# Substitutions in a nanobody designed against a DUF4384 protein

The target is a DUF4384 domain-containing protein from Planktothrix agardhii.

Target sequence: MILITVTQNIFTRFNFKTLNSMTHPQLWNELKTKTTAKNKMGVVLAGNVGHLGMRHKTPNLYLDTVPINSDIWLKINLEQPGHLILLEREPSGVMCCICPSEYAPQFQVKPGETTLPQYPPSPYPVFTATEEGQEQMLAVITPDKPSLHWLEKSQQEALELDHQHLYELLTYVEGRSDSQVFYTEYQVVDVLKTV

Starting nanobody, numbered sequentially rather than by an antibody scheme: EVQLVESGGGVVQPGGSLRLSCAASGFIFGFSAMSWVRQAPGKGPEWVSSILPIDGITLYADSVKGRFTISRDNSKNTLYLQMNSLRPEDTALYYCAKETLRPSRRSTYSSQGTLVTVSS

Modelled complex:
Amino acid sequence: MILITVTQNIFTRFNFKTLNSMTHPQLWNELKTKTTAKNKMGVVLAGNVGHLGMRHKTPNLYLDTVPINSDIWLKINLEQPGHLILLEREPSGVMCCICPSEYAPQFQVKPGETTLPQYPPSPYPVFTATEEGQEQMLAVITPDKPSLHWLEKSQQEALELDHQHLYELLTYVEGRSDSQVFYTEYQVVDVLKTV
Amino acid sequence: EVQLVESGGGVVQPGGSLRLSCAASGFIFGFSAMSWVRQAPGKGPEWVSSILPIDGITLYADSVKGRFTISRDNSKNTLYLQMNSLRPEDTALYYCAKETLRPSRRSTYSSQGTLVTVSS
Repeated sequence: MILITVTQNIFTRFNFKTLNSMTHPQLWNELKTKTTAKNKMGVVLAGNVGHLGMRHKTPNLYLDTVPINSDIWLKINLEQPGHLILLEREPSGVMCCICPSEYAPQFQVKPGETTLPQYPPSPYPVFTATEEGQEQMLAVITPDKPSLHWLEKSQQEALELDHQHLYELLTYVEGRSDSQVFYTEYQVVDVLKTV
Repeated sequence: EVQLVESGGGVVQPGGSLRLSCAASGFIFGFSAMSWVRQAPGKGPEWVSSILPIDGITLYADSVKGRFTISRDNSKNTLYLQMNSLRPEDTALYYCAKETLRPSRRSTYSSQGTLVTVSS
């Protein structure tokens, strides 16, 4: 009993102190360490309808490399319904909340394959790979509606994330045992460059 | 560099037809969604139609559904807009566009435009 209590208190204090002193990229990387499952999320070229009818039969259908200026869909596979917070980190280091946002206004999601952007009701049917380098995406899924006030700001227009947003999200995830965290990455390349 | 060059505009009577073309270069055309946009005199730009990559899912503004057909030929890097049952309110500068749809920034590559005039 005492050992369990002391361990939980030390872990909690260490995490709060470490998180508060972490940089914006370090908080991203810490959230990435919370990944709970592999191969639940990835990108495809937009219009690839084969994935819609052949889930579970085709591991590694997700792209590791995307040509610059290509238009893509993000696929996320859920066993249970939940509330999705989706984050993106661009090669430049800019981080944005994609769900909820104008790209994915409905963050309560059903089991099975969910495609982003959510068109409809989003007016945008695709994402564009615009910047050479590594793209990273993190999904946080919880059974209950997340109690993060900045989600309302992101609902109308995708929110560029700062240290405080990431600190609050990571603290929220650390305070729960029922979160799922998925991660994917892909490289954006200029395949028309030669020589 | 992304380059888009349109053609096919002209003058036509109400009820007539025109076919617009857009030649594309500087990107992998078959991997891109493409759009047609129009701008009537004295008005802002109006989205007309889009076509998605690969399977070519097509999307239309309500004002043109059933009259306009967007298509693409990926082997020729060419986008098309078939316009049928033309009306005077379809008079506009028509241009093709490739939008970059990212949360942190959005931009548009577009052609210079070709004028479509529908008048008796």

All structures and binding changes described here are computed predictions, not measurements.

## 1. K98L

Binder K98 forms a salt bridge with target D71 and lies against target N69, hydrogen-bonding to its backbone. In our computational screen, K98L is predicted to weaken binding greatly. No reliable bound arrangement emerges, plausibly because leucine supplies neither the charge nor a side-chain hydrogen bond. The starting design remains the incumbent, the best design so far.

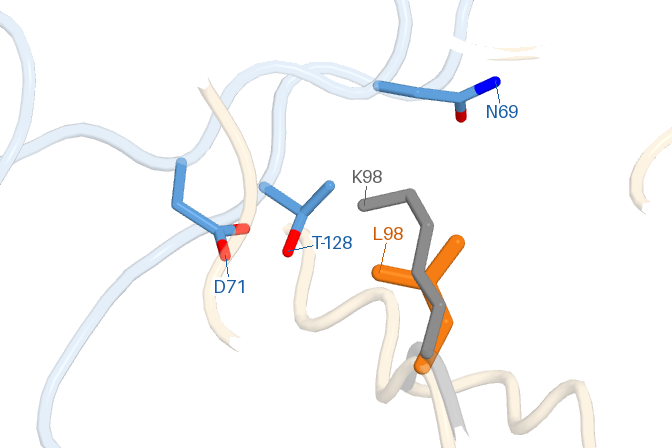
K98L beside target N69, D71 and T128, with the old side chain gray, the new one orange and target residues blue. Dashes in these pictures mark polar contacts in a single prediction; the text counts only contacts that most of the models share.

## 2. L101I/P103W/R105S

Binder L101 touches target Y124 and pairs backbones with T128. Binder P103 rests on target C96, I98 and Y103, while binder R105 has no stable partner. For this variant, predicted binding improves, and it becomes the incumbent.

Binder W103 keeps proline's partners, hydrogen-bonds to target E88 and E90, and reaches V94, M95 and E160. Binder I101 adds target V126, and binder S105 stays unengaged. Tryptophan may fill a partly hydrophobic hollow, although its contribution is not isolated.

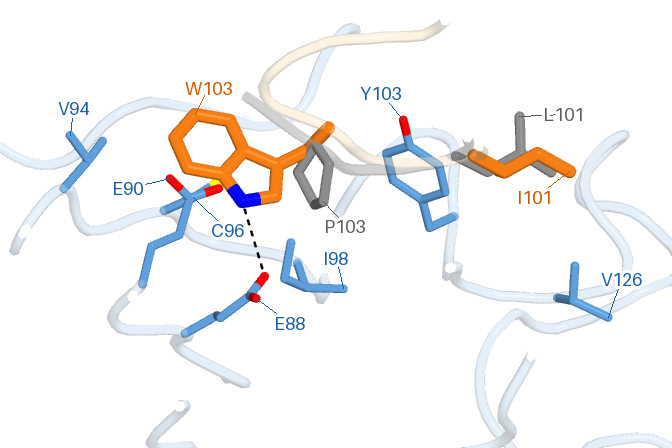
P103W and L101I among target E88, E90, V94, C96, I98, Y103 and V126.

## 3. G26I

Binder G26 only grazes target L192. On this prediction, G26I would make binding much weaker, so glycine stays. Isoleucine finds no lasting contact, while binder F27 settles against target V191 and L192 and binder I28 loses V191. The loop may need a backbone conformation that glycine adopts more easily than a branched residue.

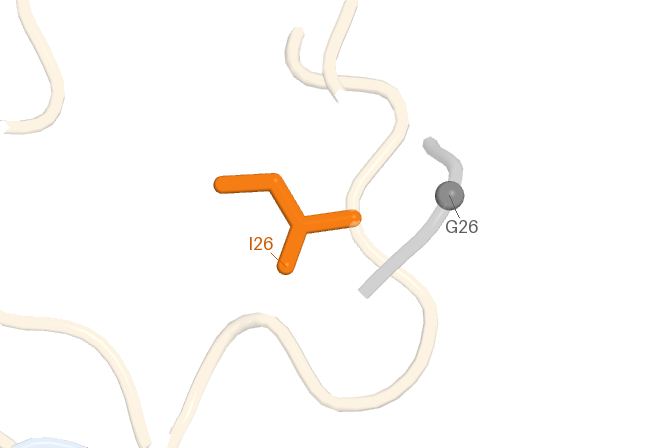
G26I, with no target residue near enough to draw.

## 4. F27M

Binder F27 lightly brushes target N69 and L192. The computed reading of F27M is probably no real difference in affinity, and the incumbent stands. Methionine merely skims target L192, suggesting that neither side chain contributes much to the interface.

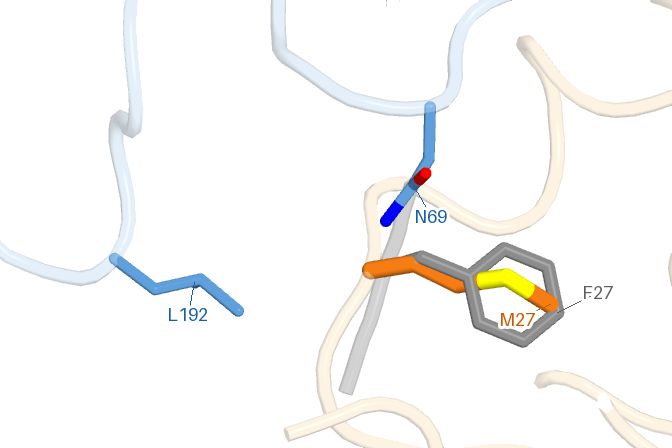
F27M near target N69 and L192.

## 5. K98Y/I101Y/S104R

Binder K98 engages target N69 and D71, binder I101 meets target Y124, V126 and T128, and binder S104 hydrogen-bonds to target E90. Our screen predicts that the combination weakens binding sharply, and it is discarded.

Binder Y101 adds target P125 but loses the backbone pairing with T128, and binder R104 forms a salt bridge with target E90. Binder Y98 scarcely reaches target N69. Losing lysine is a likely cause, given K98L, though the other substitutions may contribute.

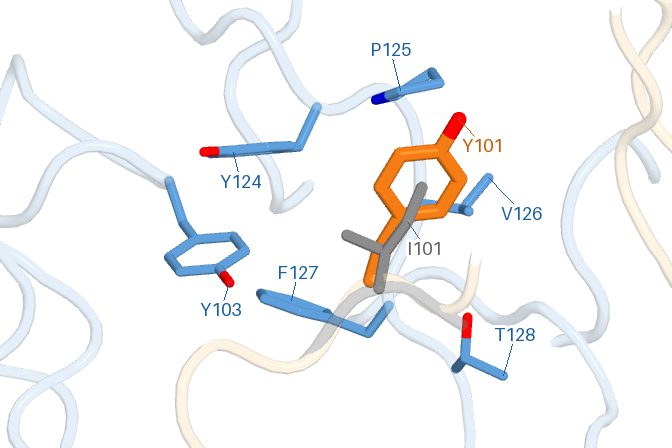
I101Y with target Y103 and Y124 through T128.

## 6. R106K

Binder R106 hydrogen-bonds to target Y103 and leans on Y124. For the R106K variant, modelled binding persists essentially unchanged, and arginine is retained. Lysine preserves both interactions and also lies against target Y103, so either long, positive side chain appears adequate.

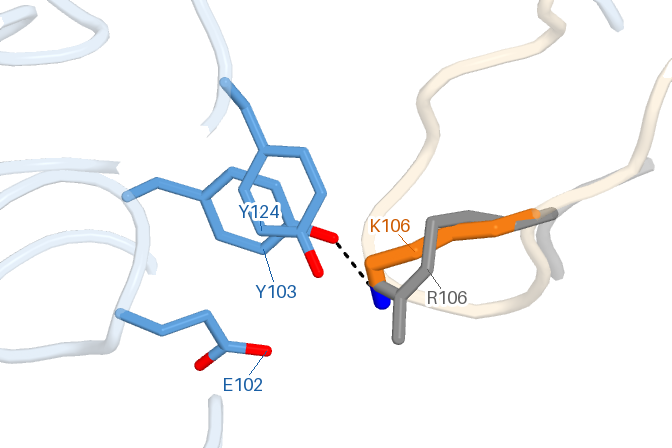
R106K beside target E102, Y103 and Y124.

## 7. F31Y

Binder F31 nestles against target L45, P67 and S70 and pairs backbones with D71. On this prediction, F31Y would make binding little different, and it is not adopted. Tyrosine reproduces these contacts, which suggests that the shared ring does the packing and the hydroxyl adds little.

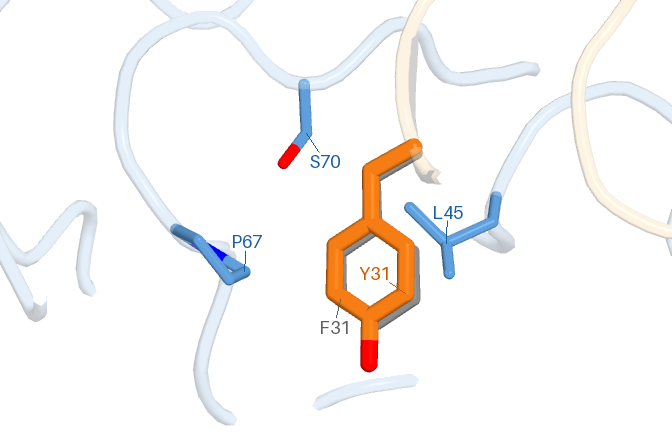
F31Y against target L45, P67 and S70.

## 8. L59I/K98N/S104R

Binder L59 touches target Y119, binder K98 holds target N69 and D71, and binder S104 hydrogen-bonds to target E90. The prediction here reads as a probable loss in affinity, leaving the incumbent in place.

Binder I59 adds target P125, and binder R104 forms a salt bridge with target E90 while reaching V94 and C96. Binder N98, however, makes no persistent contact. The added packing apparently fails to compensate for the missing lysine, although the individual effects cannot be separated.

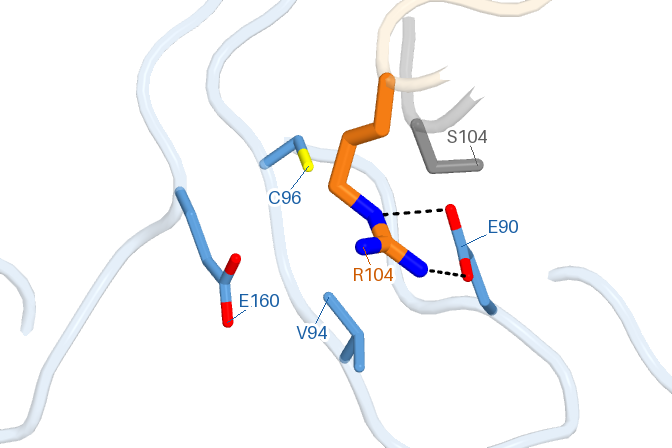
S104R with target E90, V94, C96 and E160.

## 9. S32D

Binder S32 hydrogen-bonds to the backbone of target N69. In our screen, S32D is predicted to weaken binding severely, so serine is kept. The variant cannot be placed on the target with confidence. Aspartate lacks serine's hydrogen-bond donor and would bring negative charge near target D71, either of which could explain the loss.

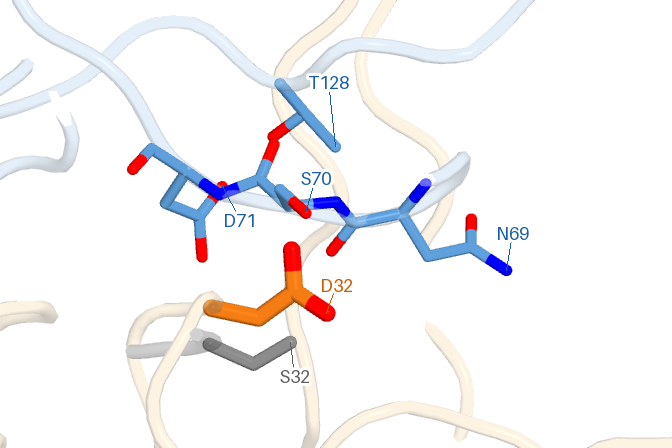
S32D superimposed on the earlier design's pose, near target N69, S70, D71 and T128.

## 10. T100V

Binder T100 sits against target T128 and T130. For the T100V variant, computed binding improves, making it the incumbent. Valine retains only target T128. Elsewhere, binder S32 switches its hydrogen bond from target N69 to D71, and binder W103 gains packing against target E88 while losing V94.

Exchanging a hydroxyl for a methyl group may make this position cheaper to bury, but the contacts alone do not explain the gain.

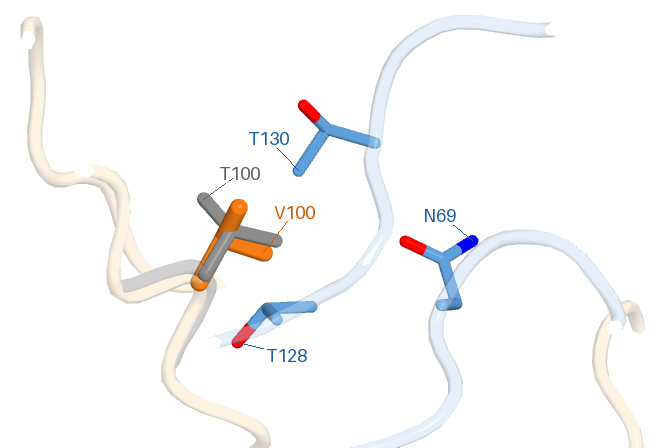
T100V near target N69, T128 and T130.

## 11. W103F

Binder W103 now hydrogen-bonds to target E88 and contacts C96, I98, Y103, F127 and M137. On this prediction, W103F would leave binding about the same, and tryptophan stays. Phenylalanine fits against target E88, I98, F127 and M137 without the hydrogen bond. Aromatic packing may therefore matter more here than the polar nitrogen of tryptophan's ring.

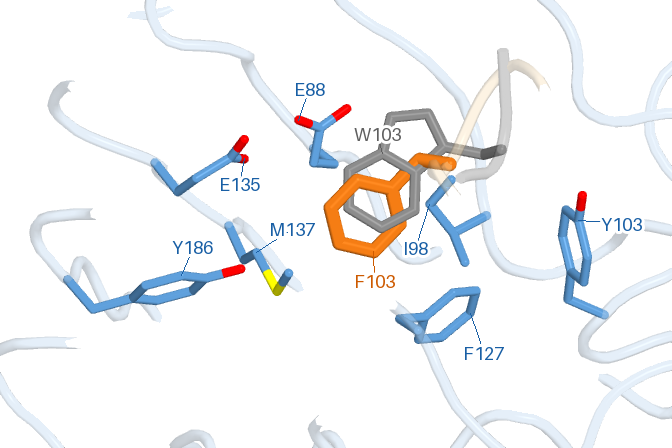
W103F among target E88, I98, Y103, F127 and M137.

## 12. I54T

Binder I54 rests on target L45. The modelled verdict on I54T is probably no real change in affinity, and it is not carried forward. The smaller threonine hardly reaches target L45, implying that this hydrophobic contact is dispensable.

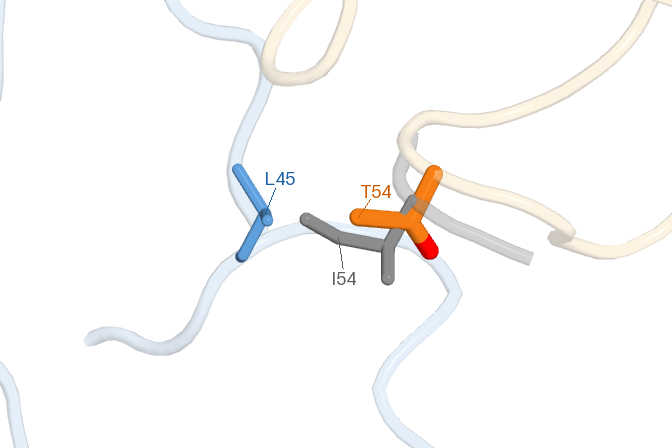
I54T beside target L45.

## 13. F31G/P53T/I101V

Binder F31 covers target L45, P67 and S70, binder P53 touches target A46, and binder I101 engages target Y124 and T128. Our screen predicts much weaker binding for the combination, which is dropped.

No dependable complex is obtained, so the new contacts are unknown. Removing the ring at binder position 31 would sacrifice packing and loosen the backbone, but losing proline's rigidity or shortening isoleucine could also contribute.

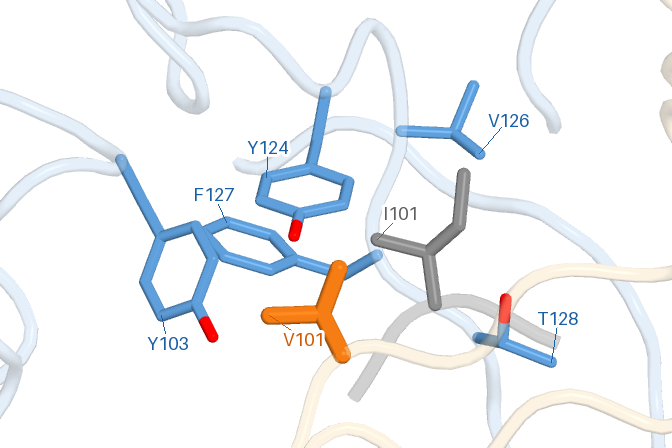
I101V with target Y103, Y124, V126, F127 and T128.

## 14. A33M

Binder A33 touches target D71 and hydrogen-bonds to it through its own backbone. For the A33M variant, binding is expected to improve, and it becomes the incumbent. Methionine preserves those interactions and extends to target P125 and V126, while binder S32 returns to the backbone of target N69. The long, flexible side chain probably covers nonpolar surface that alanine cannot reach.

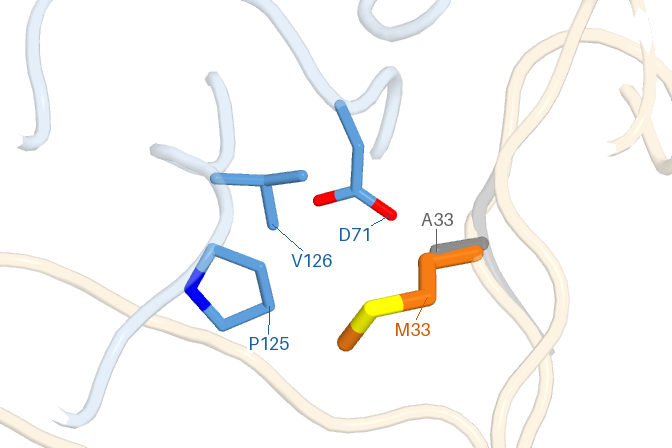
A33M against target D71, P125 and V126.

## 15. M33H

Binder M33 spans target D71, P125 and V126. On this prediction, M33H would make binding weaker, so methionine remains. Histidine gains a side-chain hydrogen bond to target D71 but loses P125. Binder K98 also loses its salt bridge to target D71, and binder S32 its bond to target N69. The new polar contact may thus compete with a more valuable existing network.

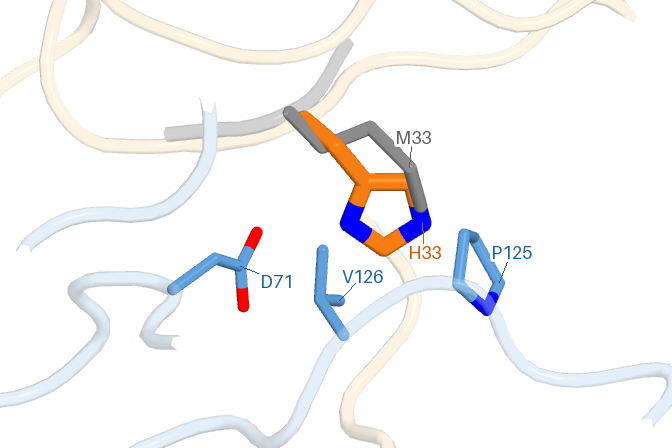
M33H beside target D71, P125 and V126.

## 16. F31Y/L52D/W103Y

Binder F31 lies on target L45, P67 and S70, binder L52 on target W73, and binder W103 among target E88, E90, C96, I98, Y103 and F127. The computed reading is a probable large loss in affinity, and the incumbent is retained.

Binder D52 has no steady partner, and binder Y31 only brushes target A46. The new tyrosine at binder position 103 still packs in the hollow and hydrogen-bonds to target Y186. Because F31Y alone and the related W103F are tolerated in earlier backgrounds, suspicion falls on the charge introduced by L52D, though no variant tests it alone.

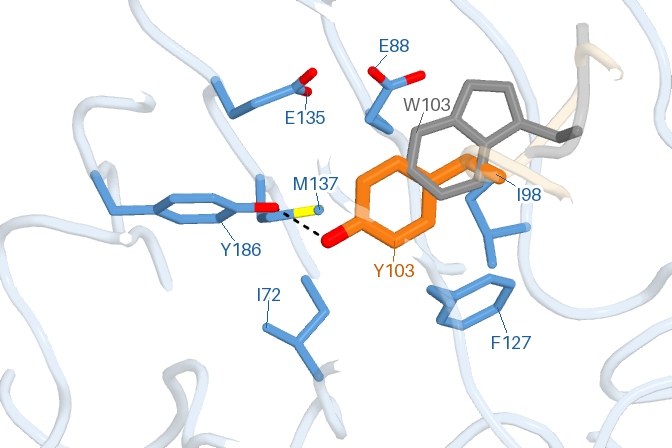
W103Y among target E88, I98, F127, M137 and Y186.

## 17. F31E/M33Y/I54L

Binder F31 and I54 share target L45, with the ring also covering P67 and S70, while binder M33 contacts target D71, P125 and V126. In our screen, the combination is predicted to weaken binding, and it is set aside.

Binder E31 hydrogen-bonds to target S70 but loses P67. Binder Y33 keeps methionine's partners, and binder L54 adds target N48. Glutamate may suit the largely nonpolar patch poorly, although the bulk of the new tyrosine could also be responsible.

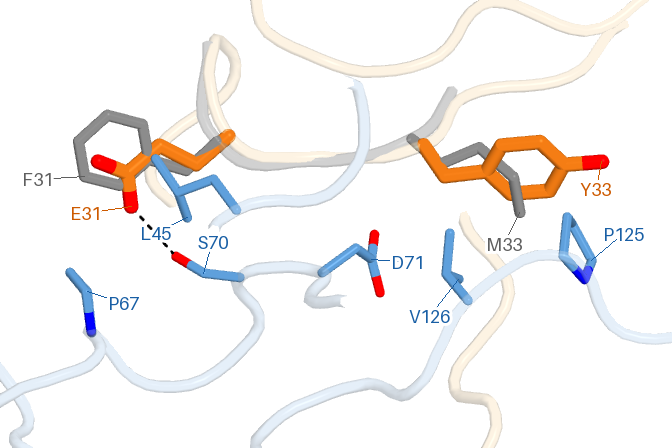
F31E and M33Y with target L45, P67, S70, D71, P125 and V126.

## The final design and what the predictions favor

The best design overall is variant 14, which carries A33M/T100V/L101I/P103W/R105S. It has a confidently modelled interface and is predicted to bind far better than the starting nanobody.

Final sequence: EVQLVESGGGVVQPGGSLRLSCAASGFIFGFSMMSWVRQAPGKGPEWVSSILPIDGITLYADSVKGRFTISRDNSKNTLYLQMNSLRPEDTALYYCAKEVIRWSSRSTYSSQGTLVTVSS

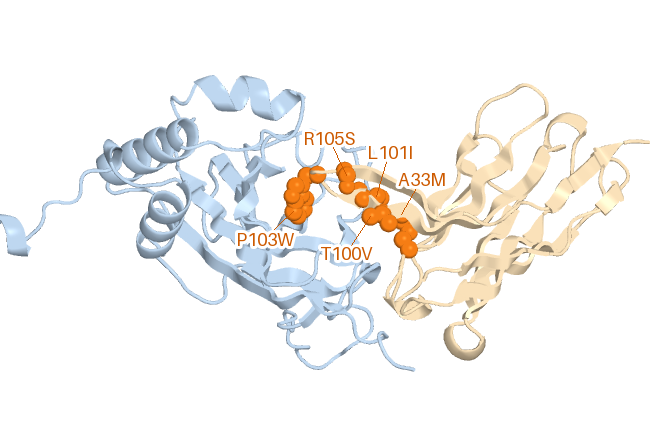
The final complex, with the target pale blue, the binder pale orange and side chains that differ from the start shown as orange spheres.

The predictions favor preserving the polar network around target N69 and D71, with lysine at binder position 98 and serine at 32. Beside it, they favor nonpolar packing: phenylalanine or tyrosine at binder position 31 over target L45 and P67, methionine at binder position 33 reaching target P125 and V126, and valine at binder position 100 against target T128.

In the binder's long third loop, the favored designs pair the backbone of I101 with target T128 and place an aromatic ring at position 103 against target I98 and F127. Binder R102 forms salt bridges with target E88, E90 and E135, though its importance is untested. Binder positions 27, 54 and 106 tolerate the single substitutions tried.

The predictions disfavor removing binder K98, placing aspartate at binder position 32 or histidine at 33, and exchanging binder G26 for isoleucine. With less certainty, since the evidence comes from combinations, they also disfavor losing the ring at binder position 31 or replacing binder L52 with an acidic residue. Added contacts appear most useful when they leave the network around target D71 intact.